# Reading a Proline-Rich Groove: A Minibinder on a Bacterial Epimerase

One arginine stands out on this site. It is the only residue there with a full positive charge, and most of its neighbours are nonpolar. It belongs to a bacterial dTDP-4-dehydrorhamnose 3,5-epimerase family protein, a family best known for helping to make the sugar rhamnose.

Target sequence: MIFTPSTIPEVMIVEPEPHHDARGFLARTYCEGEFACRGLNTRWPQQNHTLTKGRGSVRGLHWQADPASEIKLVRCLAGCALDVVVDVRPDSPTFGTWELHELSAASRRAIYIPAGFAHGFQCLTDECELFYLMSERHAPALARGLNASDPTLAIPWPLPVVNRSERDVNLPLWSDFAKPAVG

Starting minibinder: SAQERYALYAQERFAEAFDERYEPEPDREELRALLRAARQNVEFWRELARLEEAGLSQEEVEAIGDEFIEQVAQGGDVAELLEELKAFARALQ

In silico complex, binder last:
């Protein structure tokens, strides 16, 4: 597997190395040893699979608070999605910055999203399927979110934002989350 | 802030104009174009904020933005339109 740090270096791009023959390919999508030797998380007690229908559909932005803050390894199994990560670590030099990453079945690319990052995506095809490795189990009382249409984050979704859940439409704004210090 | 106002403006207008340019099942090249559009959207609203900082009224900046968006929706070359906008903003400073 090929590991490439993003602009925020704790965010890692993980690309499989397929072995092709006349029947198709085999690609290692996770290897404990390759993750461990790079100091990356190797404990994944939960996995999730999503099907998202409708071009332009957005899910997120979501994370879990401490002590159930989670690392995610996210890939696209079918279609294409634009993945968004937002640094919500209060003491980070990149607090409140976002990154955009293409995830598709064609690229087989995965993104390693550290604890303290919000995650969301826009479906760019008629439907897309994402697959998640999660370092923490679901903890509803610790679930957090930010509005995908927040004017301060100003995430430049390439398509109109549609088909959000009632929860996601009502997620808080950045201004409510990241109140400035009195100065 | 001006950046927040123009980021909101661009988030709505640029995405709609760009969505009209592509079919529901984009191929690999169209997907790359959608990713470029995300960066171009940021460049666009940053330049609009610069126009206001250079002394244009919000109404004047939005009129320039609306013309830009109309040209994008009609299939204009976004990179060329952005270079024209940047050149205009530099000339005001």

The arginine is the target's R55. Around it lie a loop rich in prolines and aromatics (A154 to P160), a strand face (C80, L82, W98, L100, E102) and a polar edge (T125, D126). In the starting model, the binder's helix 1 runs along the proline-rich loop, its helix 2 covers the strand face, and the loop between them passes R55 and D126. No measured affinities support what follows; structures and outcomes alike are computed.

## Helix 1 along R55 and the proline-rich loop

The first variant carries the mutations E16Q and D19E, and by the score it is level with the parent sequence, which stays in place. The binder's D19 forms a salt bridge with R55 and lies against L159 and P160. E19 keeps the charge but is modelled touching only P160. Residue 16 grazes P160 either way. Keeping an acid near the arginine may be why so little changes.

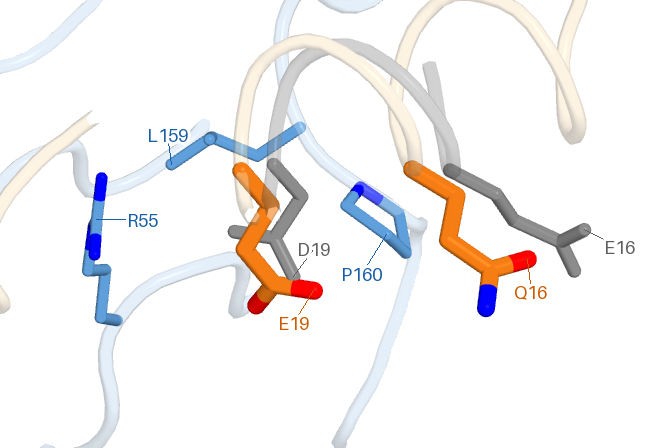
D19E and E16Q beside the target's R55, L159 and P160, with the old side chains gray, the new ones orange and the target's residues blue. The close-ups each come from a single predicted structure, whose polar contacts are dashed; only those that persist from model to model count as bonds in the text.

Next come Q11N and F14L, also on helix 1. Together they are predicted to boost binding by a wide margin, and the variant becomes the parent sequence. The Q11 side chain hydrogen-bonds to the backbone of I155; the shorter N11 bonds to the backbone of A154 instead and rests against P156. Residue 14 has no steady contact before or after. The shorter amide probably suits this stretch of loop better, though the pair was not separated.

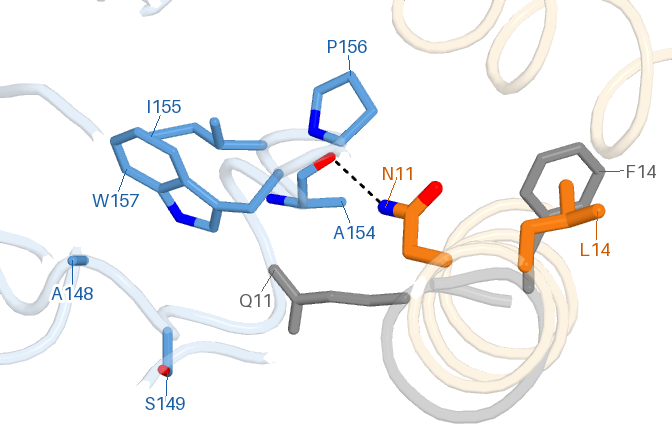
Q11N and F14L near the target's A148, S149, A154, I155, P156 and W157.

## Helix 2 on the strand face

L35V sits in the middle of helix 2, and R90D lies far off on helix 4. This variant is superior by the score and is carried forward. Both L35 and V35 lie against L82 and E102, while residue 90 touches nothing steadily. A slimmer side chain may fit the strand face more comfortably, but the contacts alone don't show why the score rises.

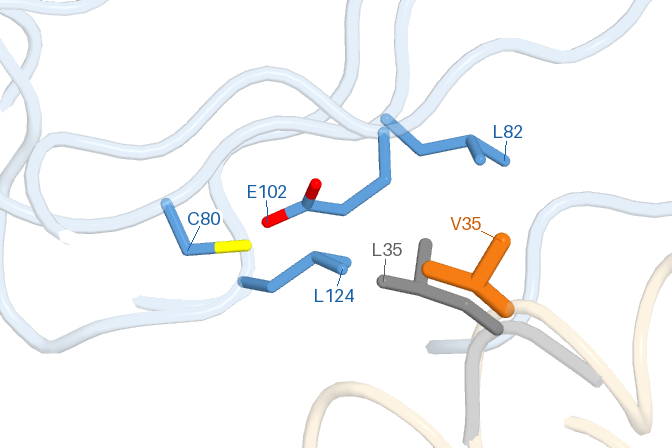
L35V against the target's C80, L82, E102 and L124.

E25M, in the loop, and L31V, on helix 2, are expected to hurt binding badly, so the parent sequence is kept. The E25 side chain hydrogen-bonds to the backbone of D126; M25 still touches D126 but cannot make that bond. L31 reaches C80, L124 and T125, whereas the smaller V31 keeps only C80. Lost polarity at one position and lost bulk at the other could each contribute.

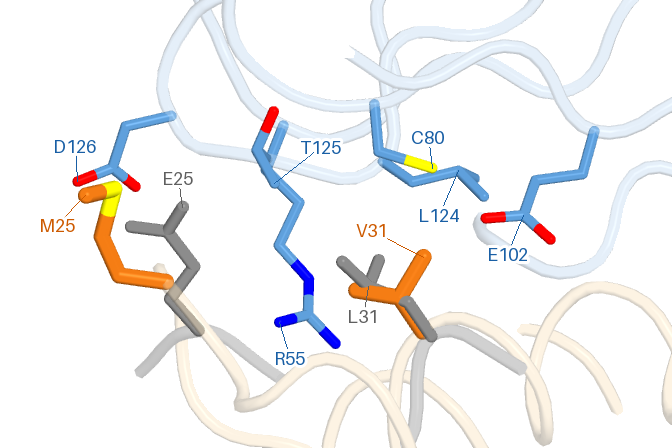
L31V and E25M near the target's R55, C80, E102, L124, T125 and D126.

The next variant combines E16I, V35F and R39F. It is predicted to bind far more weakly and is set aside. The model offers no dependable placement for it, so only the old contacts can be read: V35 against L82 and E102, the R39 side chain hydrogen-bonded to the backbone of L100, and E16 at the edge by P160. Phenylalanine cannot replace the arginine's hydrogen bond, and it is much bulkier than valine; either may matter.

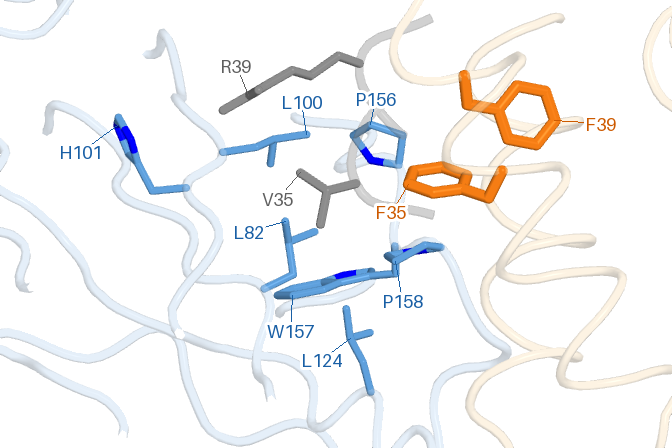
V35F and R39F laid onto the parent's pose, with the target's L82, L100, H101, L124, P156, W157 and P158.

A2S and A38S are both small changes, yet by the score the variant is far inferior, and the parent sequence stays. A2, near the start of helix 1, has no steady contact, while A38, on helix 2, rests against P158. Again the new placement is unreliable. A hydroxyl may be unwelcome beside nonpolar neighbours, but that is a modest reason for so large a drop.

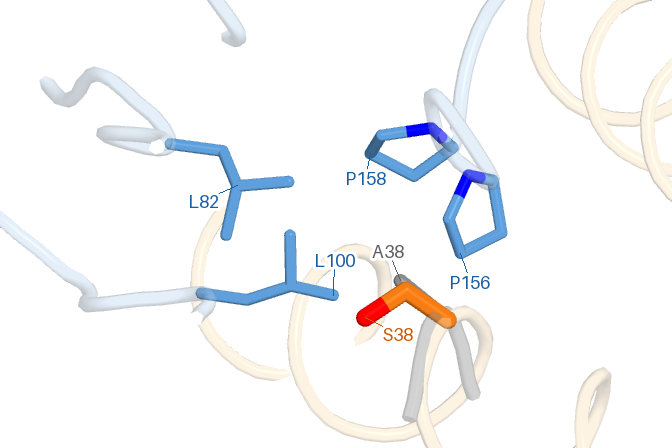
A38S laid onto the parent's pose, near the target's L82, L100, P156 and P158.

## Helix 1 and the turn at R55

A7V and E16I both add branched, nonpolar side chains to helix 1. The pair is predicted to diminish binding sharply and is not kept. In the parent, A7 only brushes A154 and E16 only brushes P160; the variant has no trustworthy pose. Such light contacts don't explain the size of the fall, though extra bulk at A7 could crowd the loop.

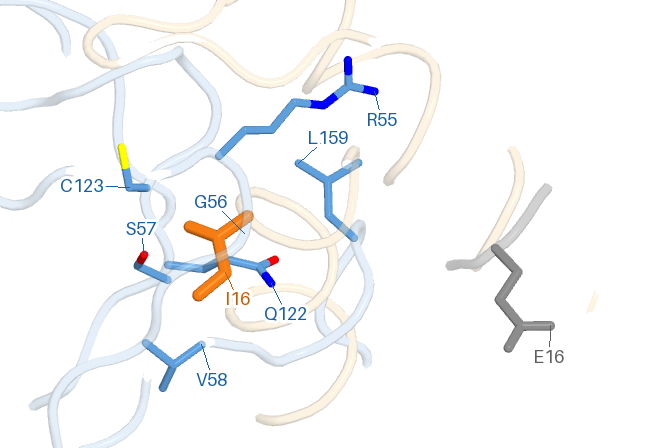
E16I laid onto the parent's pose, with the target's R55, G56, S57, V58, Q122, C123 and L159.

The mutations A2R, E23P and W45Q are spread over helix 1, the loop and helix 2. Together they are predicted to bind more tightly, and they enter the parent sequence. E23 barely meets R55, whereas the backbone of P23 hydrogen-bonds to it. W45 gives up its contact with A154, and residue 2 remains without a steady one. Proline's rigidity may help hold the loop in place, but the three changes cannot be told apart.

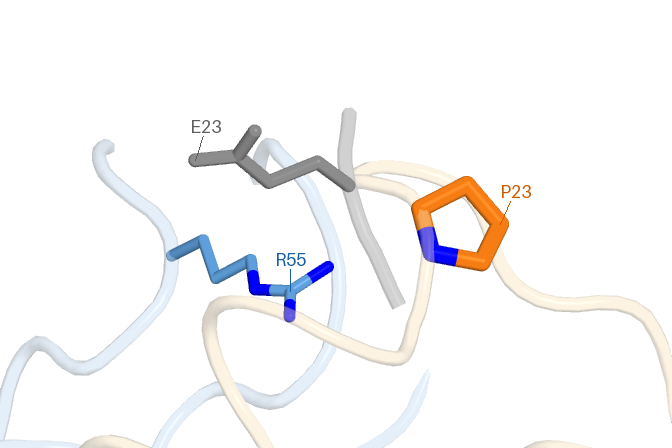
E23P beside the target's R55.

A7K, D19T and R39I come next, and this variant is expected to hurt binding severely; the parent sequence is retained. K7 gains contact with A154. T19, however, keeps only P160, losing the salt bridge to R55 as well as a hydrogen bond from its own backbone to R55, and I39 loses the side-chain bond to the backbone of L100. Removing two charged side chains from polar partners is a plausible cause.

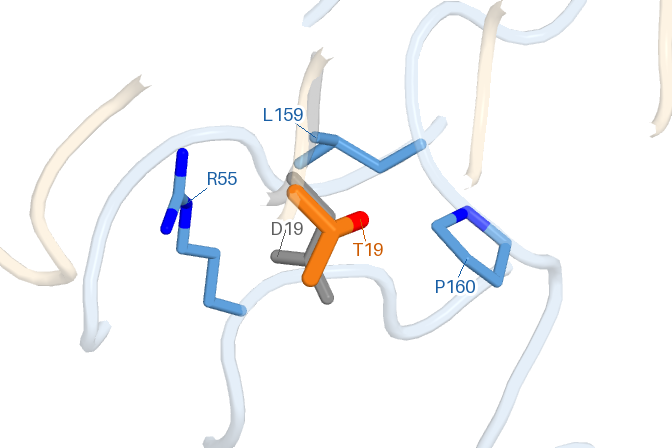
D19T near the target's R55, L159 and P160.

With D19L and L31F, the variant is again far inferior by the score and goes no further. L19 lies against L159 and P160 but leaves R55 without its salt bridge. F31 keeps C80 and L124 and adds S104. More nonpolar contact evidently does not rescue the score, perhaps because the charge facing R55 is gone.

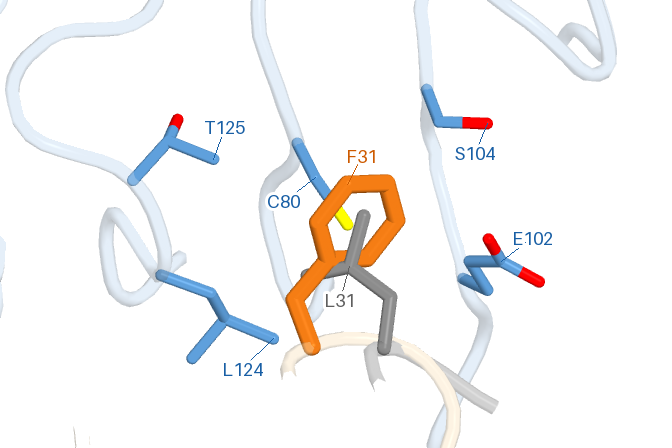
L31F against the target's C80, E102, S104, L124 and T125.

Y22F, P26K and A38S are predicted to weaken binding greatly, and the parent sequence remains. The hydrogen bond from Y22 to R55 comes from the binder's backbone, so losing the tyrosine's hydroxyl does not directly remove it. P26 lightly touches L124 and T125, and A38 lightly touches L82, L100 and P156. With no reliable pose for the variant, the contacts leave the cause open.

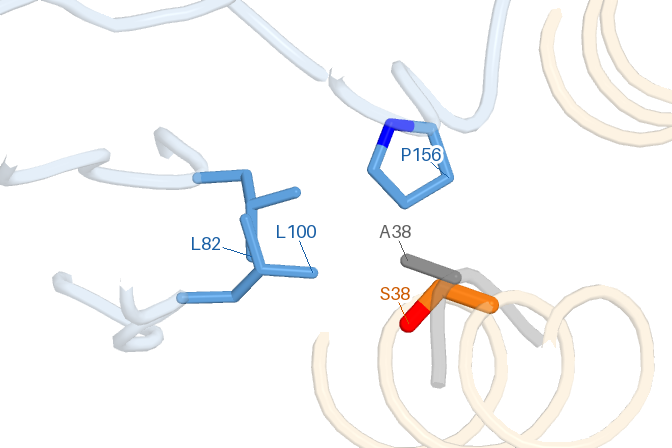
A38S laid onto the parent's pose, with the target's L82, L100 and P156.

N11Q restores the longer amide on helix 1, and P24A alters the loop. The variant is predicted to bind far more weakly and is dropped. The N11 side chain bonds to the backbones of A154 and I155 and rests against P156; Q11 shifts to W157 and the backbone of L159. Residue 24 keeps the same light contacts. The extra length probably carries the amide past its better partners.

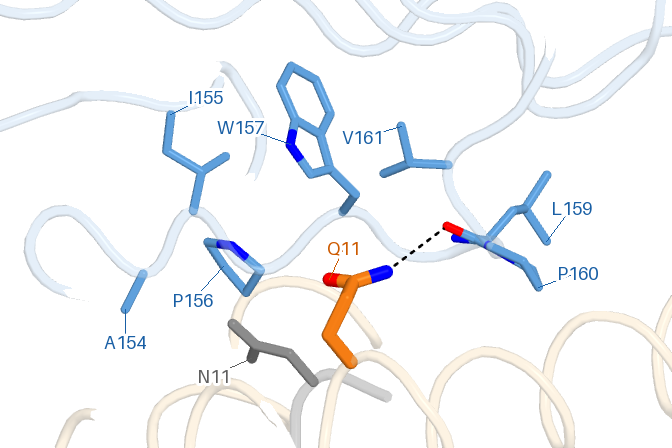
N11Q near the target's A154, I155, P156, W157, L159, P160 and V161.

## Helix 2 over W98 and P158

L34W and A38W place two large aromatics on helix 2. By the score the result is far inferior, and the parent sequence stands. W34 touches L82, L100, P156 and P158, where L34 met only P158, and W38 reaches W98, L100 and P156. The contacts are broader, but the binder settles in a different pose. That suggests the two tryptophans are too big for the original fit.

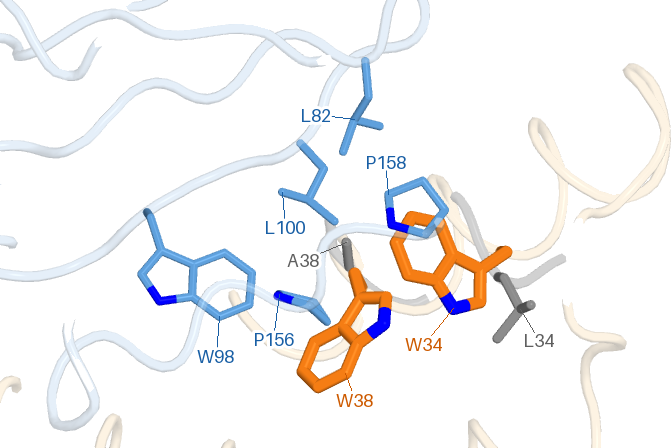
A38W and L34W, with the old binder laid onto the new pose, near the target's L82, W98, L100, P156 and P158.

## The loop at D126 and the end of helix 1

Y22K and E25D both fall in the loop, and together they are predicted to diminish binding strongly, so neither is kept. E25 touches T125 and D126, and its side chain bonds to the backbone of D126 despite the like charge nearby. D25 has the same charge on a shorter chain, which may not reach as well. K22 also puts a positive charge near R55. No dependable pose exists to settle the matter.

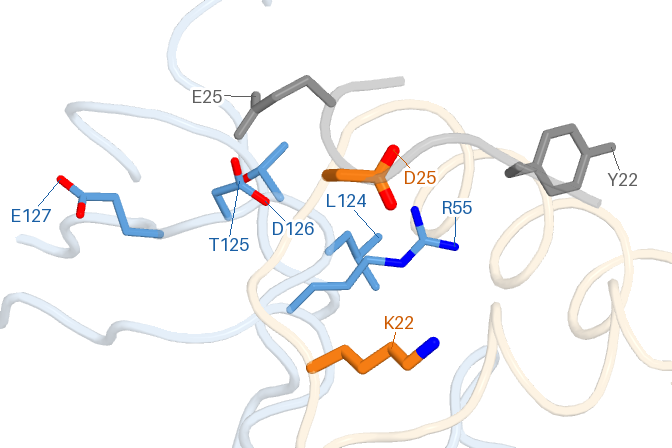
E25D and Y22K laid onto the parent's pose, near the target's R55, L124, T125, D126 and E127.

A15I, on helix 1, and E25K, in the loop, are expected to hurt badly, and the parent sequence holds. A15 fits against L159 and P160, where isoleucine is much larger. K25 would bring an opposite charge to D126, yet this does not save the variant. Crowding at residue 15 is a reasonable suspicion, but the new pose is too uncertain to confirm it.

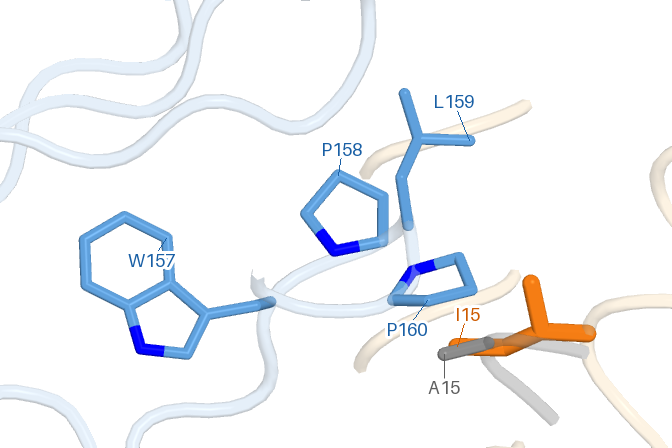
A15I against the target's W157, P158, L159 and P160.

F18M, on helix 1, and P24G, in the loop, are predicted to boost binding, and the variant becomes the parent sequence. M18 grazes R55, P158 and L159 just as F18 does. The backbone of G24 now hydrogen-bonds to R55, and D19 gains L159 while its own backbone bond to R55 disappears. Glycine's small size may let the loop come closer, though F18M could also contribute.

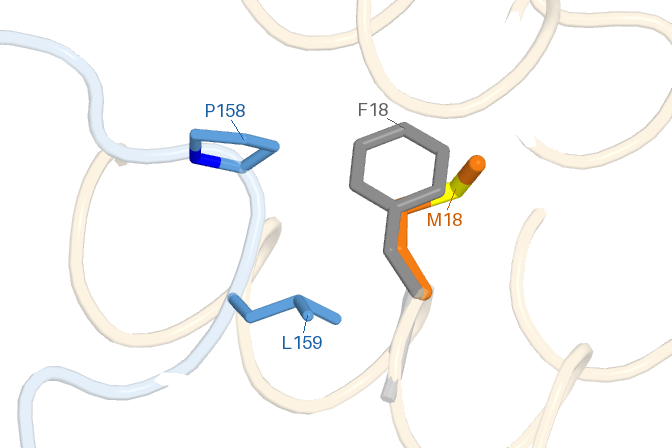
F18M near the target's P158 and L159.

A15D and R39M are predicted to weaken binding greatly, and the parent sequence is unchanged. A15 rests against the nonpolar L159 and P160, a poor setting for a charged aspartate. R39 touches L100 and its side chain bonds to that residue's backbone, which methionine cannot do. Either loss could matter, and the variant's pose is unreliable.

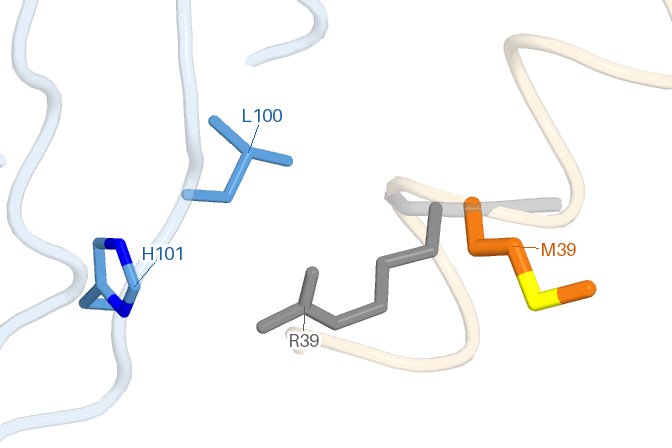
R39M laid onto the parent's pose, near the target's L100 and H101.

The best design is therefore the parent sequence that carries F18M and P24G, together with the earlier gains Q11N, F14L, L35V, R90D, A2R, E23P and W45Q. It is predicted to bind far more tightly than the starting minibinder, with a confidently modelled interface.

Final design: SRQERYALYANERLAEAMDERYPGEPDREELRALVRAARQNVEFQRELARLEEAGLSQEEVEAIGDEFIEQVAQGGDVAELLEELKAFADALQ

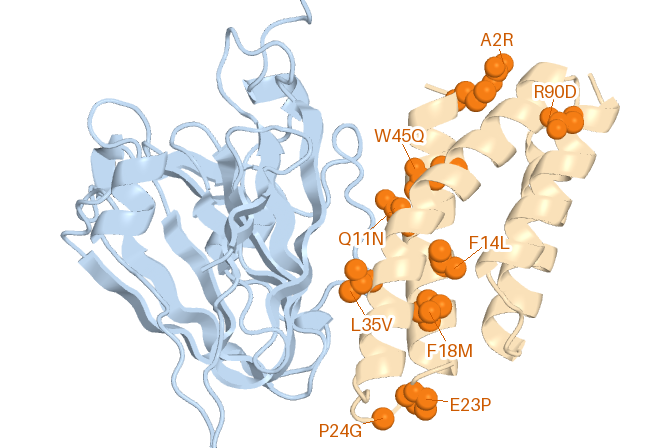
The whole final complex, with the target pale blue, the binder pale orange and the side chains that differ from the start shown as orange spheres.

## What this target wants from a binder

The predictions favor an acid at position 19, facing R55: glutamate is tolerated, while threonine and leucine appear only in variants that fall far. Position 11 favors asparagine over glutamine in both directions, always alongside another change. At 15 the predictions favor a small, nonpolar alanine against L159 and P160, and they advise against bulk or charge.

On helix 2, R39 appears to be worth keeping for its bond to the backbone of L100, since phenylalanine, isoleucine and methionine all accompany large losses. Leucine looks best at 31, valine at 35 and alanine at 38; larger aromatics at these positions go with poor scores, as does serine at 38.

In the loop, E25 is favored over methionine, aspartate and lysine, and Y22 over phenylalanine and lysine, though the contacts do not explain the tyrosine. Proline at 23 and glycine at 24 accompany gains and place backbone hydrogen bonds on R55.

Most of these lessons come from mutations made together, so each is a lead rather than a proof. The broadest one is to match R55 and the exposed backbone with well-placed polar groups, keep the helix surfaces slim beside the prolines, and not count on added nonpolar contact to make up for a lost polar one.